# Fitting a nanobody to a ketosteroid isomerase-like protein

This site asks a binder to cover nonpolar side chains on a helix, neighboring strands and a proline-bearing loop, while also accommodating the polar backbone of a strand. The target is a ketosteroid isomerase-like protein from Actinomycetes. Everything said here about binding, structures and outcomes alike, is computed rather than measured.

Target sequence: MRRTQTMPASSPEEIPGMIAQAFNTNDPQAMLDLFEPTGVLITPPSGKPVAGIAAVTNELMAMFQVIRSADIEMTSAVRSGDLAMTHADWKLQGVDADGTPVELAGRGTVVSRLQPDATWRIVFDDPVGV

Starting nanobody: QVQLVESGGGLVQAGGSLRLSCTASGRTFSIAYMAWFRQAPGKERDRVSAIVIGIGNTWYHDSVKGRFTISRDNAKNTVYLQMNSLKPEDTAVYYCAADDSWLAYFTGSFDYWGQGTQVTVSS

Predicted structure:
Amino acid sequence: MRRTQTMPASSPEEIPGMIAQAFNTNDPQAMLDLFEPTGVLITPPSGKPVAGIAAVTNELMAMFQVIRSADIEMTSAVRSGDLAMTHADWKLQGVDADGTPVELAGRGTVVSRLQPDATWRIVFDDPVGV
Amino acid sequence: QVQLVESGGGLVQAGGSLRLSCTASGRTFSIAYMAWFRQAPGKERDRVSAIVIGIGNTWYHDSVKGRFTISRDNAKNTVYLQMNSLKPEDTAVYYCAADDSWLAYFTGSFDYWGQGTQVTVSS
């Protein structure tokens, strides 16, 4: 038993809120656990993918060092077979080097896939998509 | 790996306008975040405006909001700073900066810097 609680996504619609909660509790492992092992995080510069557990972990650790909180509101969800596409409006909050609050906002897309255990995991996370 | 060259500085009377350009060359595909900084003599370098590549979010220091506009021409790897209603307080060397990570928006640390271009606003 690695943690007292790990709750996988039971629907694709849960994933945006679980990402936000990972940031709001400073739990990068919770966000990483949402990914398939071969899942892809699409990062700036626009469209360059980061794939595989090591590279995605490295990118998430950097994000969690500087982002303090997130507000993520899902705006749409569509399922087709074992795939789902969700769009969300996100706001990420942190502080700059002078301690001044800063916020970045955007709209992202997540593609998730139904797993054999009936949970859903991220195949692509594109926080700058659309 | 990335070189930034600023242009468009000069002498202008108060109330006038200038447009600064920053052109990136080299491994420009990795650039995720570009910003304009300025430094007046004896002052610290301050961030004036910034743009996140891809999503297009912009940021402005309160002292320039409504007067300055940052924009980008992706085809030319060029970022512009349109400066209107210039004041003597805007006199500074203006620097273009860039980083491979949009997280620089939060950290304020940039890997690439231009040489700077002088803007002088006479009263």

Numbering is sequential along each chain, and all mutations are in the nanobody.

At the start, CDR3 residues W102, L103 and F106 cover a patch that includes target M63, V66, I67, L92 and L104, while Y105 hydrogen-bonds to the backbone of target E103. In CDR2, I55 rests against target W90 and V128, and N57 against target L104. A32 in CDR1 meets target P44 and P45.

## CDR2 and the rim near the target's prolines

Step 1 makes N57D in CDR2, which is inferior to the starting design by the score. Asparagine lies against target L104, whereas the aspartate variant cannot be placed reliably. The two side chains are similar in shape, so the cost may come from putting a charge beside leucine in this setting.

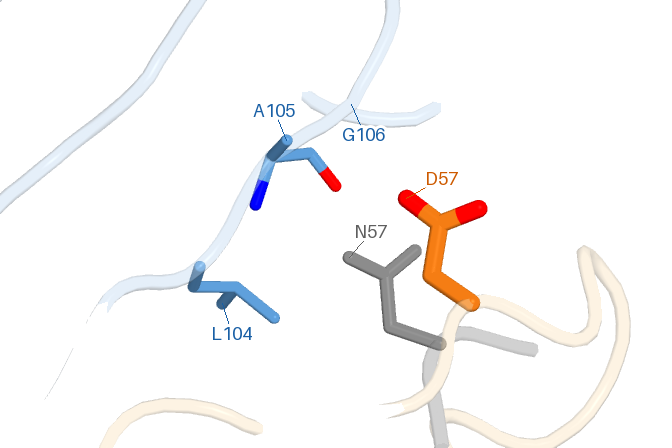
N57D beside target L104, A105 and G106, with the old side chain in gray, the new one in orange and target residues in blue. Dashes in these pictures mark polar contacts in a single prediction; the discussion ignores those that don't recur across predictions.

In step 2, D100Y in CDR3 leaves the score about level. Aspartate grazes target P44 and P45, and tyrosine only brushes target S46, so the ring apparently finds little to cover. The mutation is not kept.

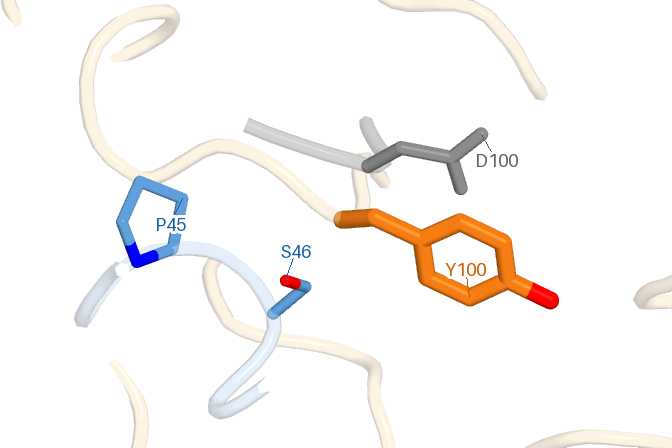
D100Y near target P45 and S46.

Step 3, F29S in CDR1, also roughly ties with the current lead and is set aside. A faint contact with target P45 disappears, while binder I53 settles against that proline. The phenylalanine ring seems dispensable.

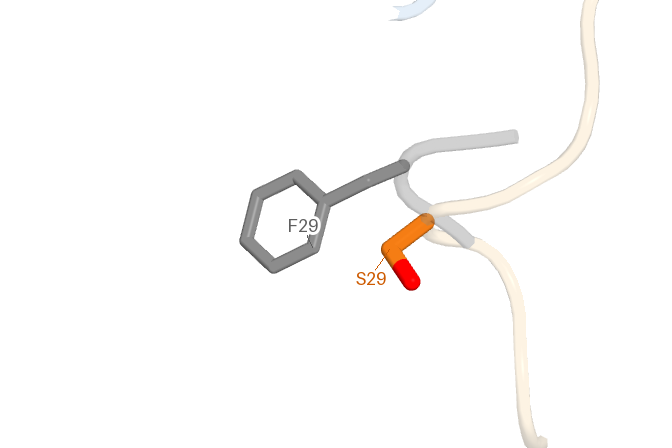
F29S, with no target residue close enough to draw.

With S109A in CDR3, step 4 makes no appreciable difference to the score. Neither residue holds a contact with the target, so removing the hydroxyl changes little there. Serine stays.

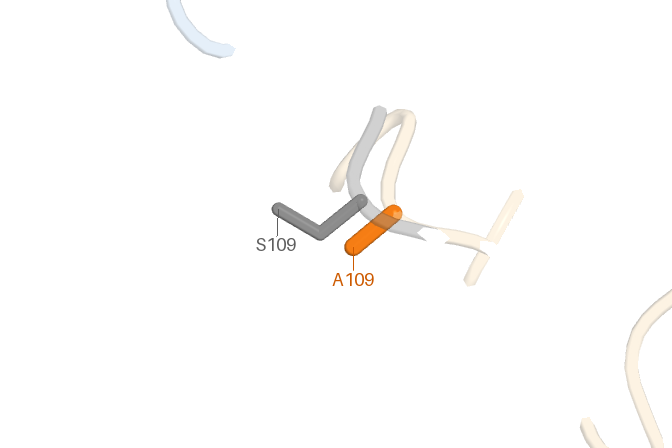
S109A, with no target residue within drawing range.

Step 5 tries N57S, which is comparable by the score and is not adopted. The shorter serine only skims target L104 and A105. Set beside step 1, this suggests that the starting design tolerates lighter packing here more readily than a charge.

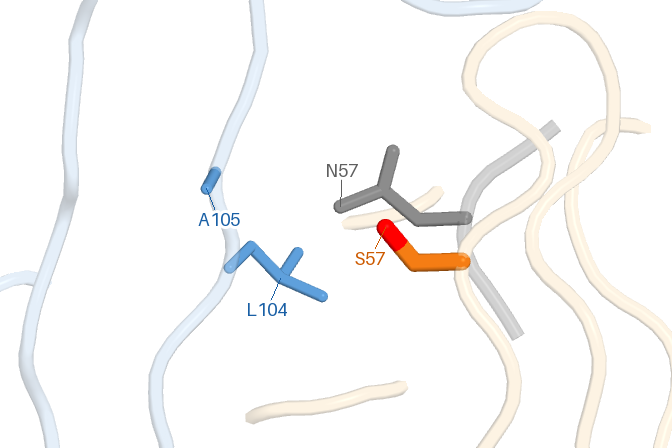
N57S next to target L104 and A105.

S30G in CDR1, step 6, is inferior by the score. Serine has only a marginal contact with target P45, yet the glycine variant has no dependable binding geometry. That contact hardly explains the loss, though glycine may loosen the loop.

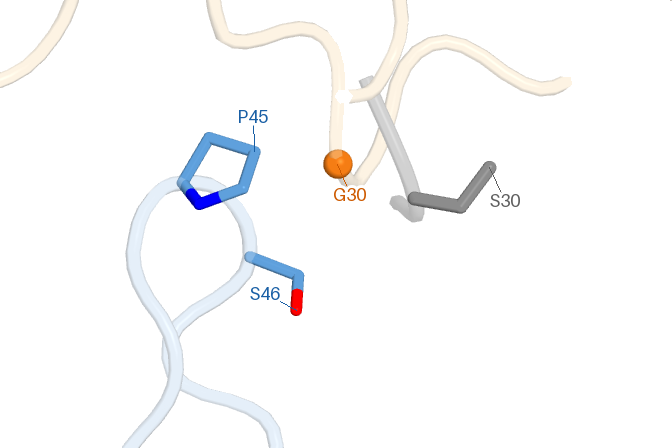
S30G near target P45 and S46.

## CDR3 and its CDR1 neighbors

Step 7 combines D100F+F106I+T107V in CDR3 and is inferior by the score, so the starting design remains the current lead. Binder D100 and T107 only graze the target, but F106 nestles among target V66, I67, L92, G94, V102 and L104. The variant's placement is uncertain. Trading that broad ring for a smaller, branched side chain is a plausible cause, although this step does not isolate it.

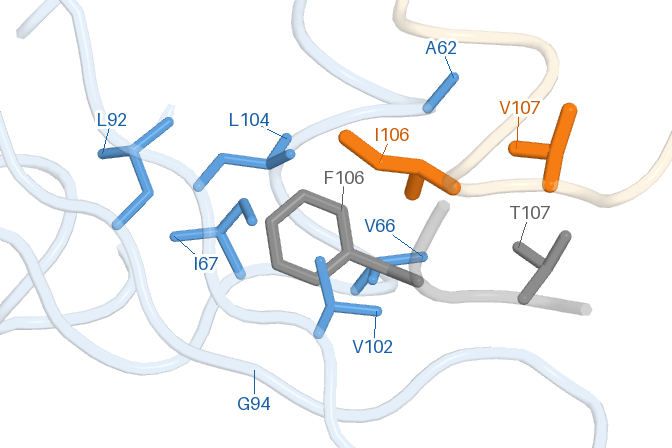
F106I+T107V among target A62, V66, I67, L92, G94, V102 and L104.

Step 8 makes D99S in CDR3, which is superior by the score and becomes the current lead. Neither residue has a steady target contact, but binder I55 now also meets target P44. The effect is presumably indirect, perhaps because removing a charge at the base of CDR3 lets the loops settle differently.

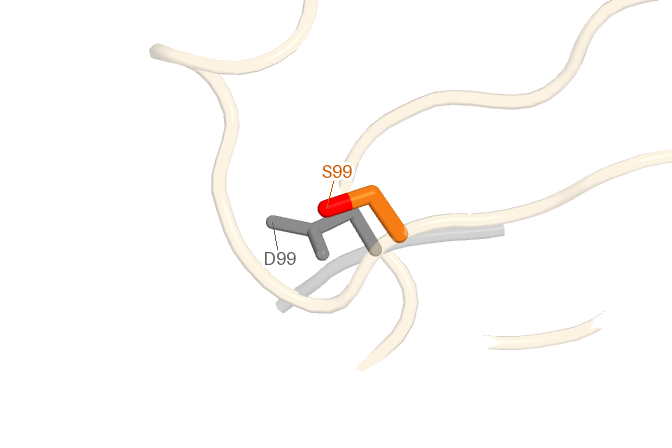
D99S, with no target residue near enough to show.

F29S+Y33E+S109A, step 9, is superior by the score, and all three mutations are carried forward. In CDR1, S29 brushes target P45, which F29 no longer reaches in the preceding lead. Positions 33 and 109 have no steady contact before or after, while binder V52 gains packing against target P44. F29S and S109A are each neutral in the starting design, which makes Y33E a candidate cause, but it is never tested alone and the background now includes D99S.

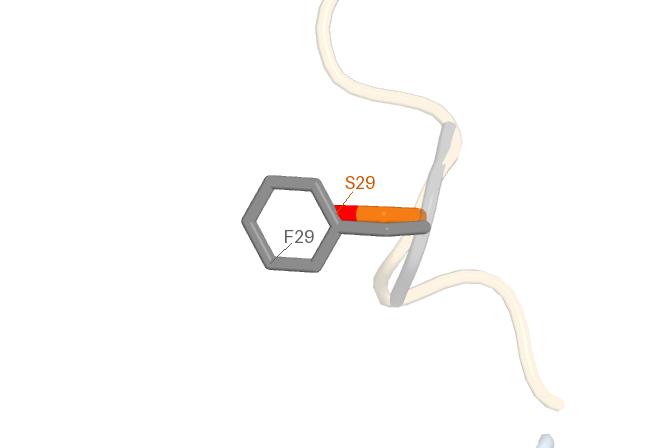
F29S, with no target residue close enough to appear.

## CDR2 along the target strand

Step 10 repeats N57D, and this time it is superior by the score and joins the current lead. By now N57 both lies against target L104 and hydrogen-bonds to the backbone of target A105. Aspartate keeps both contacts, and binder I55 gains one with target L104.

That hydrogen bond is absent from the starting design. A reasonable inference is that the charge becomes acceptable once position 57 has a polar partner, which would explain the contrast with step 1.

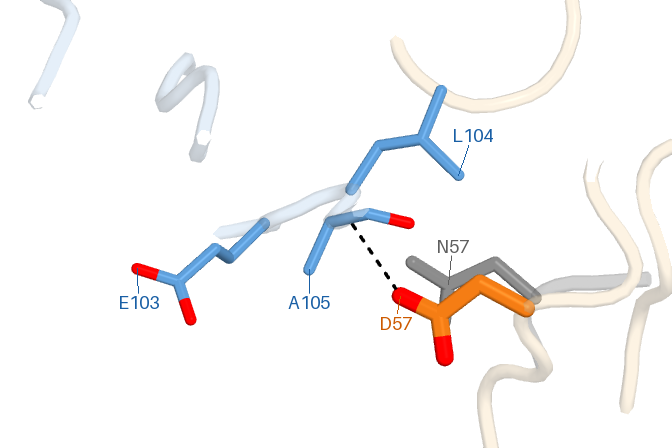
N57D alongside target E103, L104 and A105.

## CDR3 against the target helix

In step 11, L103F is far inferior by the score. Binder L103 fits against A62, M63 and V66 on the target helix, and with phenylalanine no convincing complex emerges. Both residues are hydrophobic, so the likely problem is the size and flat shape of the ring.

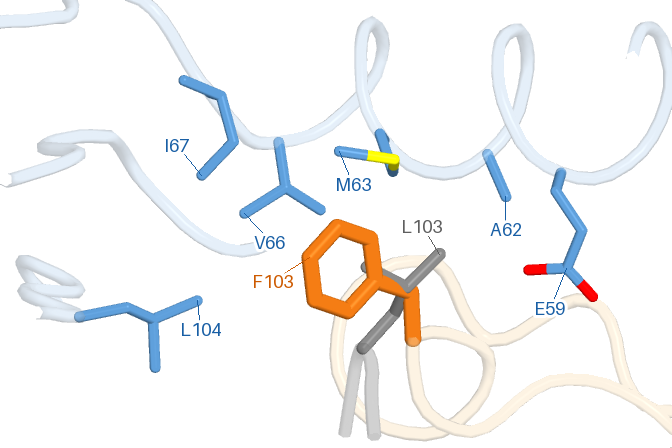
L103F with target E59, A62, M63, V66, I67 and L104.

T107S, step 12, is on a par with the current lead by the score. Removing the methyl group exchanges packing against target V66 for glancing contacts with target V66, D96 and A97. The methyl appears to matter little, and threonine is retained.

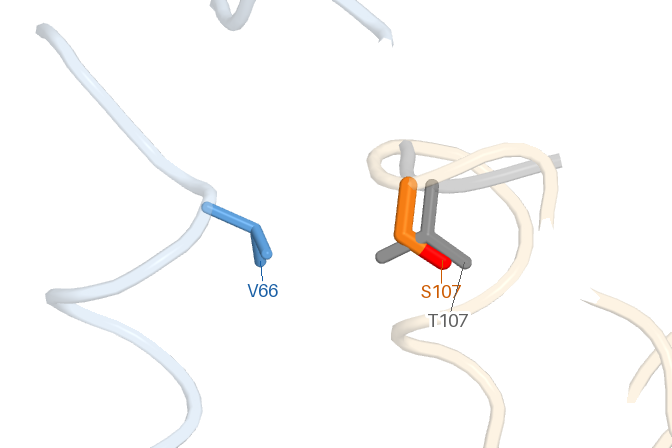
T107S beside target V66.

## CDR2 and CDR3 around target V102 and L104

Step 13 brings together V52I+D57Y+L103E and is far inferior by the score. In the current lead, V52 contacts target P44 and L104, D57 bonds to the target A105 backbone, and L103 covers the helix. The variant finds no reliable placement. Glutamate on a nonpolar patch could be costly, as could extra bulk in CDR2, but their effects cannot be separated.

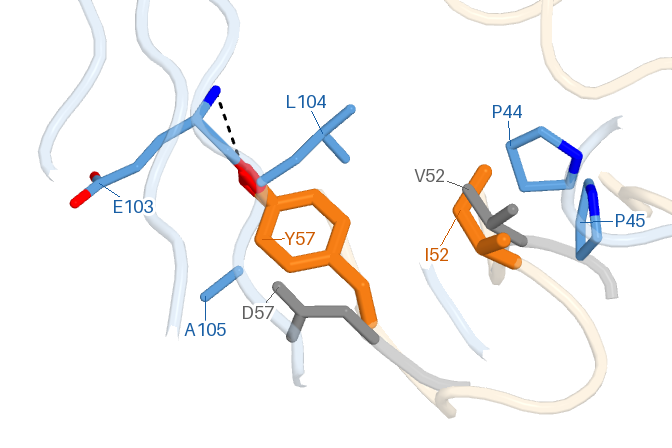
V52I+D57Y near target P44, P45, E103, L104 and A105.

Step 14 introduces W59P in CDR2, which is superior by the score and is kept. Tryptophan leans on target V102, whereas proline only grazes target E103. Binder I55 also loses its contact with target V128, and D57 its packing against target L104. These losses do not explain the gain, although proline may restrain the backbone in a useful shape.

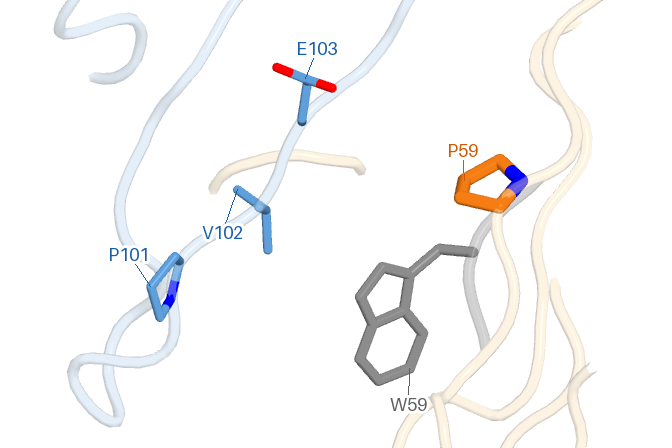
W59P beside target P101, V102 and E103.

F106Y in CDR3, step 15, proves far inferior by the score. Phenylalanine sits among target V66, I67, L92, V102 and L104, and the tyrosine variant cannot be positioned with confidence. The only addition is a hydroxyl, which probably lacks either room or a hydrogen-bond partner in this pocket.

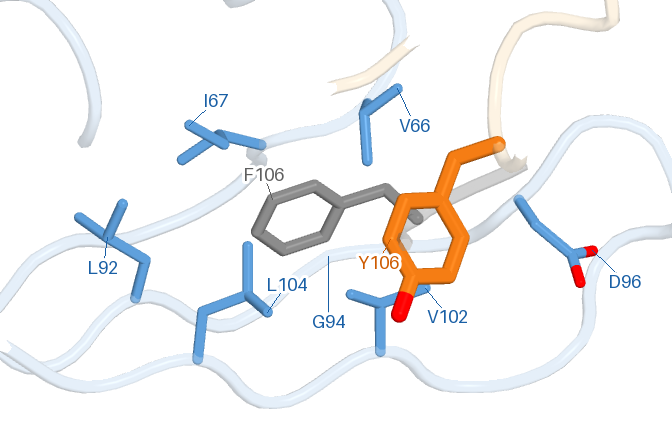
F106Y among target V66, I67, L92, G94, D96, V102 and L104.

## The interface as a whole

The best design is the lead from step 14, carrying F29S+Y33E+N57D+W59P+D99S+S109A. It is far superior to the start by the score, and its interface is predicted with confidence.

Final nanobody: QVQLVESGGGLVQAGGSLRLSCTASGRTSSIAEMAWFRQAPGKERDRVSAIVIGIGDTPYHDSVKGRFTISRDNAKNTVYLQMNSLKPEDTAVYYCAASDSWLAYFTGAFDYWGQGTQVTVSS

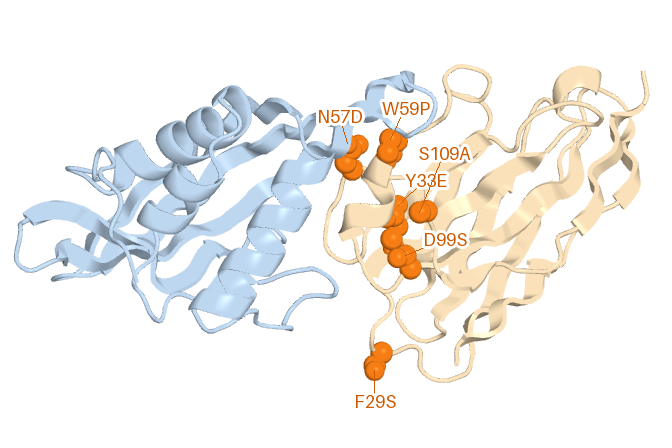
The final complex, with the target in pale blue, the binder in pale orange and side chains that differ from the start as orange spheres.

The predictions favor a closely fitted hydrophobic center in CDR3. Binder L103 lies on the target helix, F106 sits between helix and strands, and W102 spans target P44, M63, L92 and L104 while hydrogen-bonding to target E59. Around them, the aliphatic binder residues A32, V52, I53 and I55 cover the target's prolines, W90 and L104. Binder Y105 and D57 bond to the backbone of target E103 and A105, respectively. Of these binder positions, only 57, 103 and 106 are mutated singly, so the case for the others rests on modelled contacts.

Away from the center, the predictions favor serine at binder position 99 and proline at 59, and tolerate substitutions at 29, 100, 107 and 109. They favor aspartate at 57 only in the background where its hydrogen bond is already in place. They disfavor glycine at 30 and, most strongly among single mutations, phenylalanine at 103 or an added hydroxyl at 106.